# Shaping a minibinder against an acyl-CoA dehydrogenase/oxidase domain protein

A lone tyrosine is the only aromatic residue in a helical site otherwise made mostly of aliphatic and charged side chains. The site belongs to our target, an acyl-CoA dehydrogenase/oxidase C-terminal domain-containing protein, and the binder is a 79-residue minibinder. Everything said here about structures and binding outcomes comes from computed predictions, not from measurement.

Target sequence, possibly one domain of the protein: MLDAIAECEEAAYENGLAAGLAVALAGTDGPAPPGRVAALPTAALAPGASVIRHRMADLEGIAFVRRDGTRPAPGPELTAFGARLGAVRIGVTRRLTDLAVHHLSGRTSGGEPMIRKQLVAGVLADLVTAAEALRRCLEVAGHLPVAVTDVHDRLTVHDREAAKLLGASGFLAGSPARAAHVSRLTANCWIARDGMS

Starting binder: DDDDDIDEFIIFLQDVVSKFLKKQGVSDPLLKLFFEMFDDASKRIKKWFPNGDDDDVKKLLFLVFIKLTKIVLKIAKQN

Predicted structure:
């Protein structure tokens, strides 16, 4: 699928984390998760799934499901899925960034709109640039486990920066911070890291 | 008309970076990558501020321009 990265990103941008994850799964229940816990859309759970309850994930439409048994070591399929999940998470970061811009555009501090402050502009430029660079990284190097892990690590950092902008705007609603948090937890389920084997 | 000023600024930046990166020996595929990324970013920024002050939009475009140029130069040096 030459367009899989774009489809996953746009689904998550338009419709949120769970929708993007569903596209990345492409009708399957995913590869073998490294830690034997999968993150899946709640709507896609098989009957009898061994669900681990998590209140914030439930609110985002994500379920954590225990997968038992002996599983093969992670391989190219897990890496390719990690790349598609990276695209999903870029879409989530774009949603969070758009929300931050919207809220900051309507607020003032020190006699000028908060969106015009030099620090805010720098963070926004970082977030826009990151989306472009990370998308290209997935397109070119999404078959390399190290590159995929790096993309996910960078997205967690960028989501934290975007959430800080919403906090600076005086916006304390749980929804934007929740989406960033559940995005990270979803990656923790699927992305193999050093010392997890 | 306000869109014309922003579009002229984008064209100016694209012309500047094209000459600069070619002088630095950046390959045509890598230069194309820069323009694709900058075009996507520019459209996104303009969408955020459809009636915004030209100076604010230009400032953000310039910051992104600089950051993307640094990324492309880093890739070029690694290859």
């Amino acid at each position: 699928m030459l367009d899989a990265i774009a489809e996953c990103e746009e689904a998550a941008y338009e419709n949120g984390l769970a929708a993007g994850l569903a596209v990345a799964l492409a009708g399957t229940d995913g590869p073998a998760p490294p830690g034997r816990v999968a993150a899946l859309p709640t709507a896609a759970l098989a009957p009898g799934a061994s669900v681990i309850r998590h209140r914030m994930a439930d609110l985002e439409g994500i379920a954590f499901v225990r997968r038992d048994g002996t599983r093969p070591a992670p391989g190219p399929e897990l890496t390719a899925f990690g790349a598609r999940l990276g695209a999903v998470r870029i879409g989530v970061t774009r949603r969070l960034t758009d929300l931050a811009v919207h809220h900051l555009s309507g607020r003032t501090s020190g006699g000028e709109p908060m969106i015009r402050k030099q620090l805010v502009a720098g963070v926004l430029a970082d977030l826009v640039t990151a989306a472009e660079a990370l998308r290209r990284c997935l397109e070119v190097a999404g078959h390399l486990p190290v590159a995929v892990t790096d993309v996910h690590d960078r997205l967690t950092v960028h989501d934290r920066e975007a959430a800080k902008l919403l906090g600076a705007s005086g916006f304390l609603a749980g929804s934007p911070a929740r989406a960033a948090h559940v995005s990270r937890l979803t990656a923790n389920c699927w992305i193999a890291r050093d010392g997890m084997s | 008309d306000d869109d014309d000023d922003i579009d002229e600024f984008i064209i100016f930046l694209q012309d500047v970076v094209s000459k600069f990166l070619k002088k630095q020996g950046v390959s045509d595929p890598l230069l194309k990558l820069f323009f694709e990324m900058f075009d996507d970013a520019s459209k996104r920024i303009k969408k955020w501020f459809p009636n915004g002050d030209d100076d604010d939009v230009k400032k953000l475009l310039f910051l992104v321009f600089i950051k993307l140029t640094k990324i492309v130069l880093k890739i070029a040096k690694q290859n």

The binder docks through its second and third helices and the loop between them. Each round edits the parent sequence, meaning the best design so far, and edits are carried forward only when they improve on it.

## Round 1: E36M, M37Q, L68Y

With E36M, M37Q and L68Y, the binder is predicted to bind far worse. In the parent sequence, M37 on helix 2 rests against target E132, L68 on helix 3 meets target T129, and E36 has no lasting partner. The variant cannot be placed reliably, so its contacts are unknown. Glutamine may be too polar or tyrosine too bulky, but the effects cannot be separated.

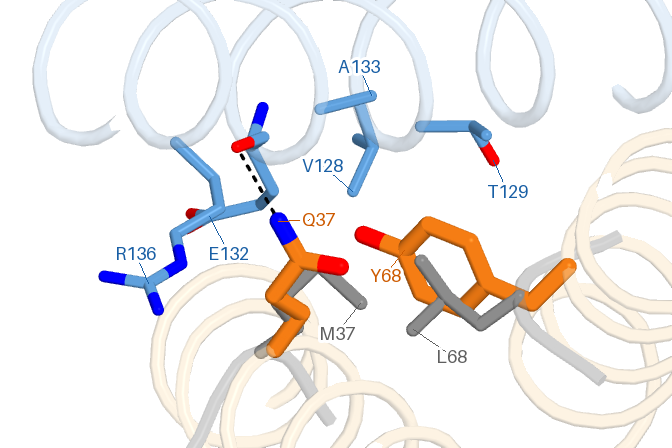
M37Q and L68Y near target T129, E132 and R136, with old side chains in gray, new ones in orange and target residues in blue. In every panel, a dashed line is a polar contact in that particular model; only those that persist from model to model count as bonds in the text.

## Round 2: D40N, L60E

D40N and L60E bring a large predicted loss, with no dependable docking. Binder D40 lies beside target E132, so neutralizing it should ease a repulsion. Binder L60, however, covers target L124 and A125. Burying a charge against these nonpolar residues is the likelier problem, although neither edit is tested alone.

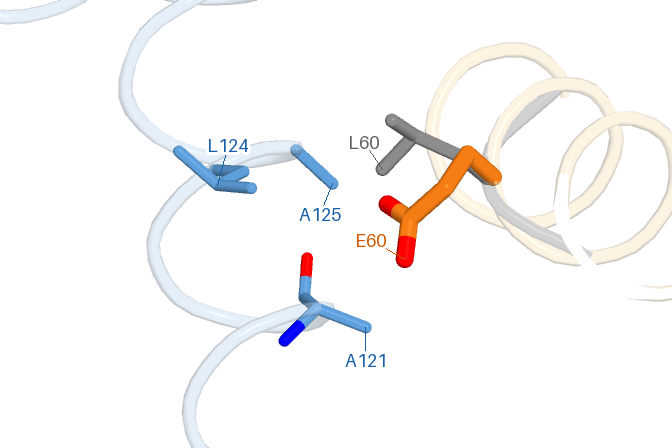
L60E near target A121, L124 and A125, with the variant laid onto the earlier design's pose.

## Round 3: M37N, F49Y, D56N

After M37N, F49Y and D56N, the modelled interface deteriorates sharply, and no trustworthy arrangement emerges. In the parent sequence, loop residue F49 lies against target V101 and I115, while D56 on helix 3 forms a salt bridge with target R116. The edits add a hydroxyl at a nonpolar contact, remove the bridging charge and shorten the side chain reaching target E132. Any of these could contribute.

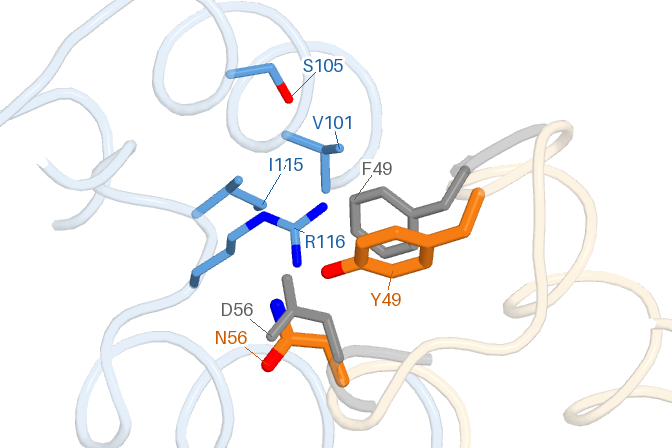
F49Y and D56N with target V101, S105, I115 and R116.

## Round 4: R44Y, D53E

R44Y and D53E leave predicted binding about the same, so neither is kept. R44 on binder helix 2 pairs with target D98 but also sits near the positive target R94. Tyrosine hydrogen-bonds to D98 and the R94 backbone, and leans on target V128. Meanwhile, binder E53 lacks the salt bridge D53 makes from the loop to target R116, and binder F49 leaves target V101. Gains and losses may cancel.

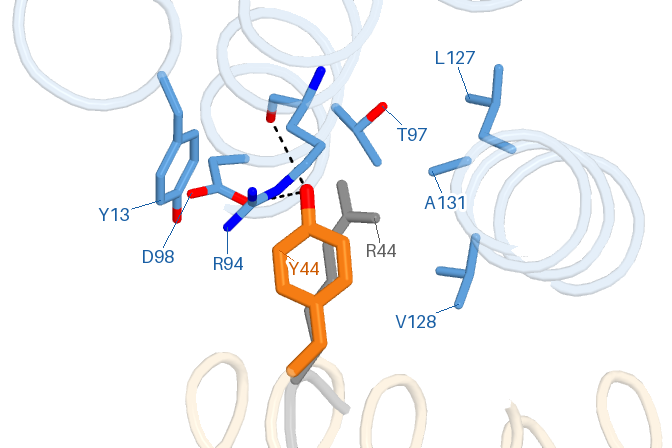
R44Y among target Y13, R94, D98 and V128.

## Round 5: F49H, L60K, L68E

F49H, L60K and L68E make the modelled interaction much weaker, leaving no credible binding position. Each puts a polar or charged group in place of a hydrophobic one, facing target V101 and I115, L124 and A125, and T129, respectively. Both charges at binder position 60 have now accompanied large losses. This suggests a need for a nonpolar side chain, though other edits are present each time.

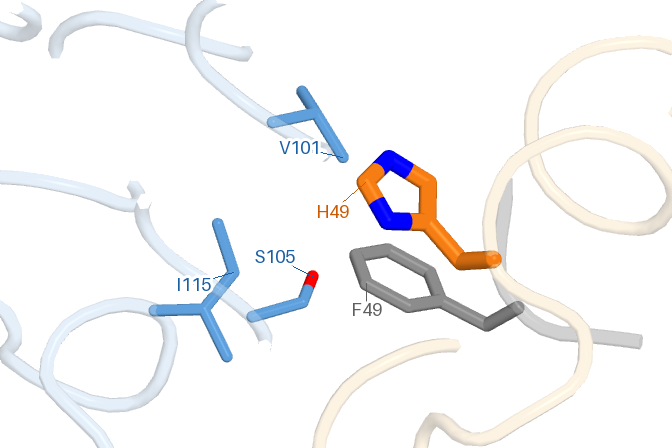
F49H near target V101, S105 and I115, with the variant superimposed on the earlier design's pose.

## Round 6: R44N, F49L, K67L

The variant carrying R44N, F49L and K67L is predicted to bind far worse. In the parent sequence, K67 on helix 3 runs along target A125 and T129 and pairs with target D126. The variant docks differently: L67 meets target A133, L134 and R154, while N44 and L49 hold no stable contacts. The lost salt bridges and aromatic ring may all help set the original orientation.

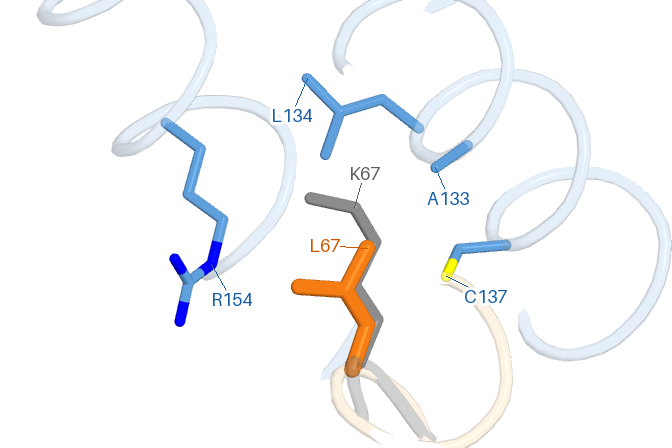
K67L with target A133, L134, C137 and R154, the old binder laid onto the new pose.

## Round 7: R44A, D53K

R44A with D53K gives a predicted loss. Alanine surrenders the salt bridge to target D98, and lysine turns an attraction to target R116 into a meeting of like charges. Binder F49 and V64 also slip away from target V101 and V128, respectively. Poorer charge pairing and looser packing plausibly share the cost.

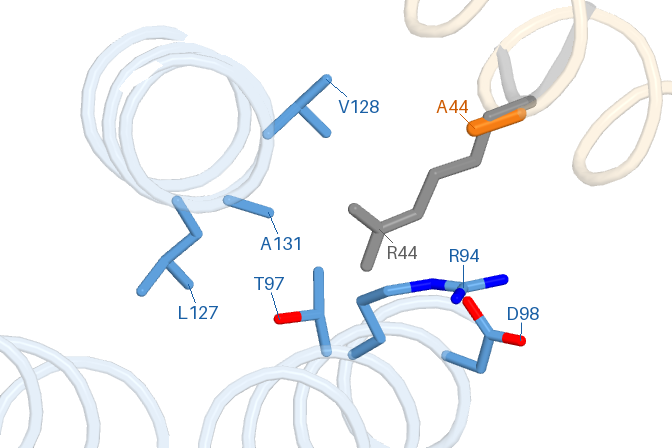
R44A beside target R94, T97, D98 and V128.

## Round 8: D56I, K59N

With D56I and K59N, the modelled interface improves, and both edits enter the parent sequence. On helix 3, isoleucine gives up the salt bridge to target R116 but still lies against that residue and also reaches target I115. Binder K59 only grazes target R116, Q118 and A121, whereas N59 hydrogen-bonds to Q118.

An arginine offers a hydrocarbon stem as well as a charge, which may explain why a nonpolar neighbour is acceptable. Removing a lysine near R116 could also help, and neither edit can take sole credit.

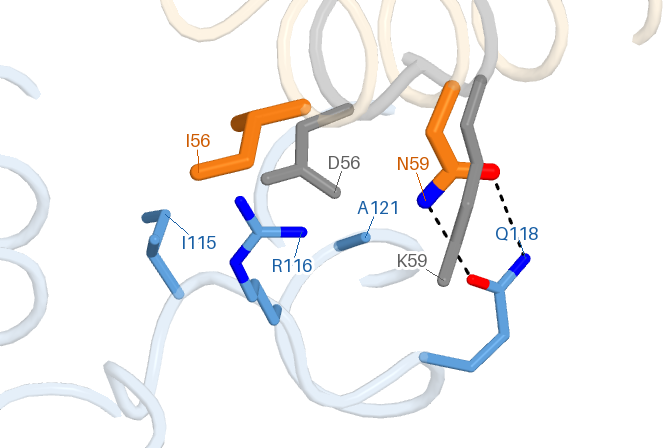
D56I and K59N with target I115, R116, Q118 and A121.

## Round 9: D40K, R44Y, I56Q

Under D40K, R44Y and I56Q, the modelled interaction gets weaker. Binder K40 still touches target E132 but comes near the positive target R135. Y44 repeats its round 4 hydrogen bonds and reaches target Y13, the lone tyrosine. Q56 trades isoleucine's packing for a hydrogen bond to the backbone of target I115. Since R44Y appears in a neutral variant earlier, suspicion falls more on the new repulsion or the lost packing.

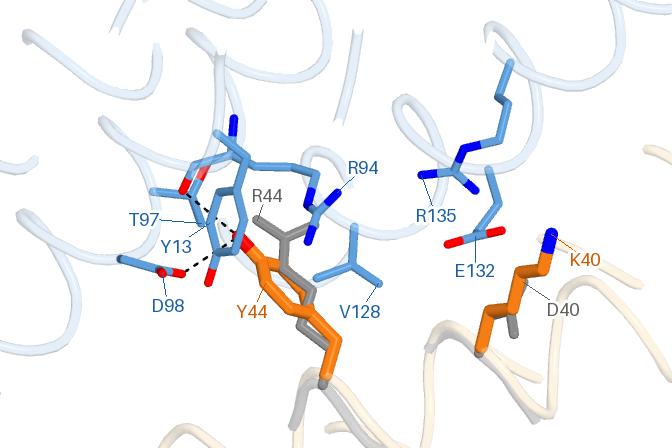
R44Y and D40K with target Y13, R94, D98, E132 and R135.

## Round 10: R44N, F49W, I56F

R44N, F49W and I56F yield a design that is predicted to bind worse. N44 loses target D98 and merely brushes target E132. W49 keeps target V101, adds L124 and hydrogen-bonds to S105, while F56 turns toward target K117 and A121. Neither enlarged side chain retains target I115. The new contacts apparently do not repay those given up.

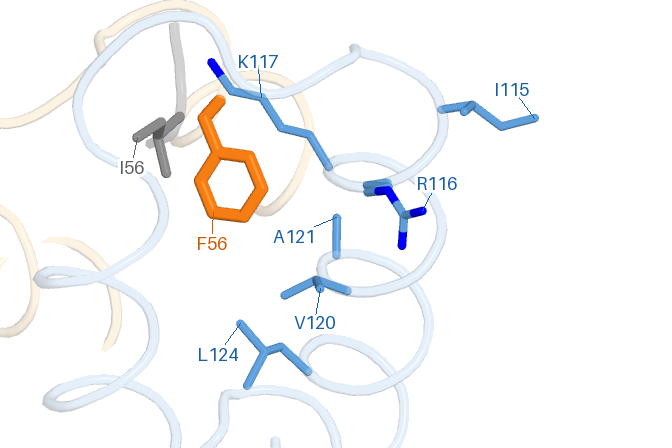
I56F near target I115, R116, K117 and A121.

## Round 11: A41T, V64T

A41T and V64T produce no clear predicted change and are not carried forward. On helix 2, T41 settles against target V128 and E132, which alanine scarcely reaches. On helix 3, T64 largely withdraws from target A125 and V128. Binder R44 also switches its salt bridge from target D98 to E9. One helix may be gaining what the other loses.

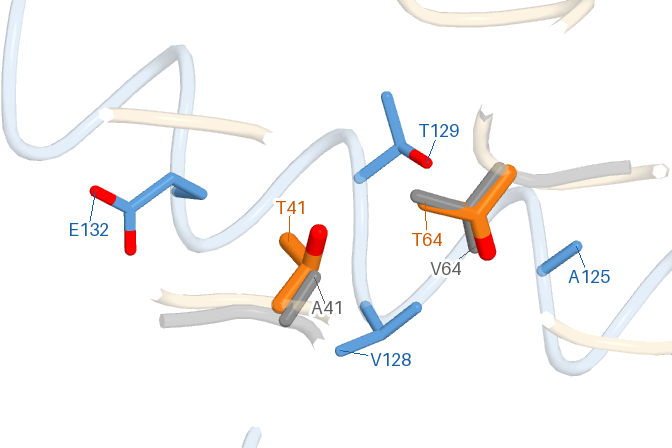
V64T and A41T with target A125, V128, T129 and E132.

## Round 12: F9Y, K47R, K67R

F9Y, K47R and K67R bring a predicted gain, and all join the parent sequence. Position 9 on helix 1 has no regular target contact before or after. R47 on helix 2 just brushes target Y13, where lysine has no steady partner. R67 keeps lysine's contacts with target A125, D126 and T129, including the salt bridge. Arginine's broad, flat tip may suit D126 better, but the contacts do not explain the gain.

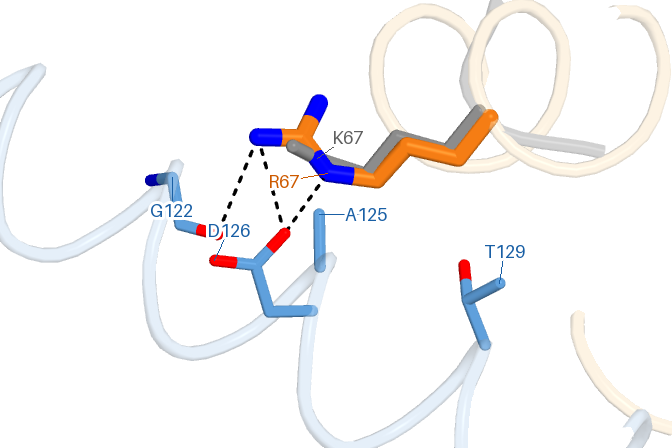
K67R beside target G122, A125, D126 and T129.

## Round 13: M37I, L68M

Following M37I and L68M, the modelled interface deteriorates. I37 keeps target E132 and adds A133 and R136, but M68 hardly reaches target T129, and binder V64 loses target V128. Binder R44 gains a salt bridge to target E132 while approaching the like-charged R135. Looser seating of helix 3 may outweigh the additions along helix 2.

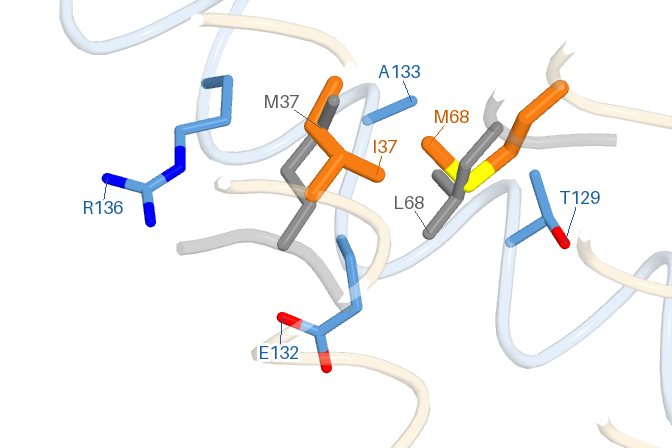
M37I and L68M with target T129, E132, A133 and R136.

## Round 14: G52K, T69I

G52K and T69I leave the modelled interaction essentially unchanged, and the parent sequence stands. Neither loop position 52 nor helix 3 position 69 engages the target consistently, before or after, which probably explains the tolerance. Binder L68 loses target T129 without evident cost, so that contact alone is unlikely to explain round 13.

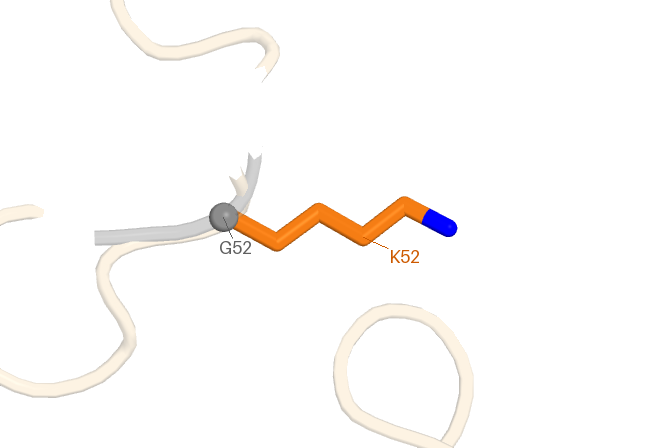
G52K, with no target residue close enough to be drawn.

## Round 15: M37N, W48L, R67V

M37N, W48L and R67V cause a large predicted loss, and the binder finds no convincing placement. In the parent sequence, W48 on helix 2 spans target T97, V101 and V128 and hydrogen-bonds to target D98. Leucine has neither that breadth nor a side-chain donor. Valine cannot form a salt bridge with target D126, and asparagine lacks methionine's reach toward target E132. The blame cannot be divided among them.

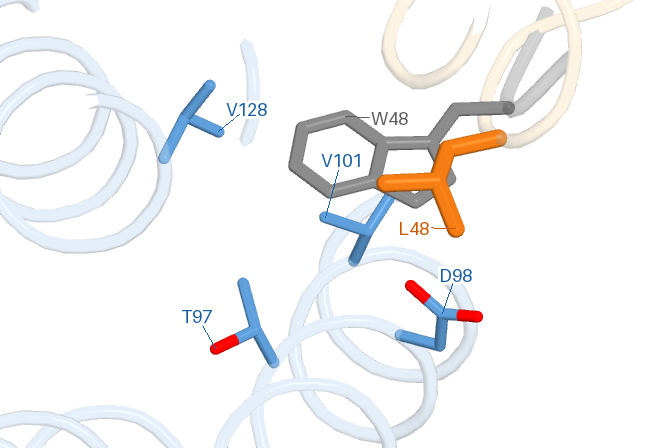
W48L near target T97, D98, V101 and V128, with the variant laid onto the earlier design's pose.

## The final design and what the target wants

The best design comes from round 12. It carries F9Y, K47R, D56I, K59N and K67R, has a confidently modelled interface, and is predicted to bind better than the start.

Final sequence: DDDDDIDEYIIFLQDVVSKFLKKQGVSDPLLKLFFEMFDDASKRIKRWFPNGDDDIVKNLLFLVFIRLTKIVLKIAKQN

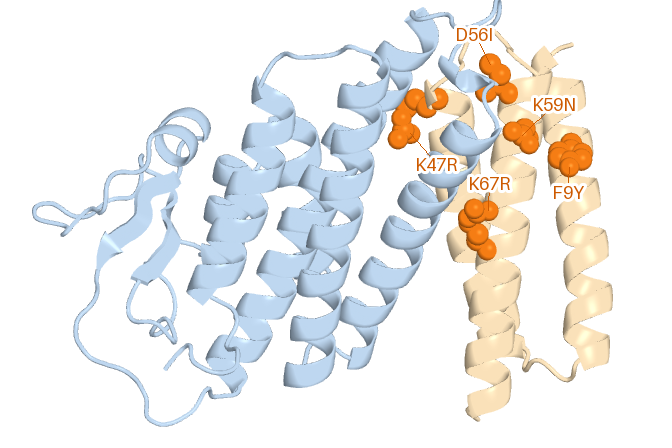
The whole final complex, with the target in pale blue, the binder in pale orange and side chains that differ from the start as orange spheres.

Because every round combines edits, preferences at single positions remain inferences. The predictions favor a hydrophobic centre: binder W48 over target T97, V101 and V128, binder F49 against target V101 and I115, and aliphatic L60, L63 and V64 along target A121, A125 and V128. Binder L33, M37 and L68 extend the packing to target R136, E132 and T129, respectively.

Around this centre, they favor isoleucine at 56 against target I115 and R116, together with asparagine at 59 for target Q118. Position 67 suits a long positive side chain facing target D126, and position 44 a side chain able to reach target D98, such as arginine or tyrosine.

The predictions argue against charges at binder position 60, a positive residue at 53 beside target R116, polar amides at 37, replacing F49, and shrinking 44, 48 or 67. They do not reliably reward extra contacts when existing packing or charge pairing is given up in exchange.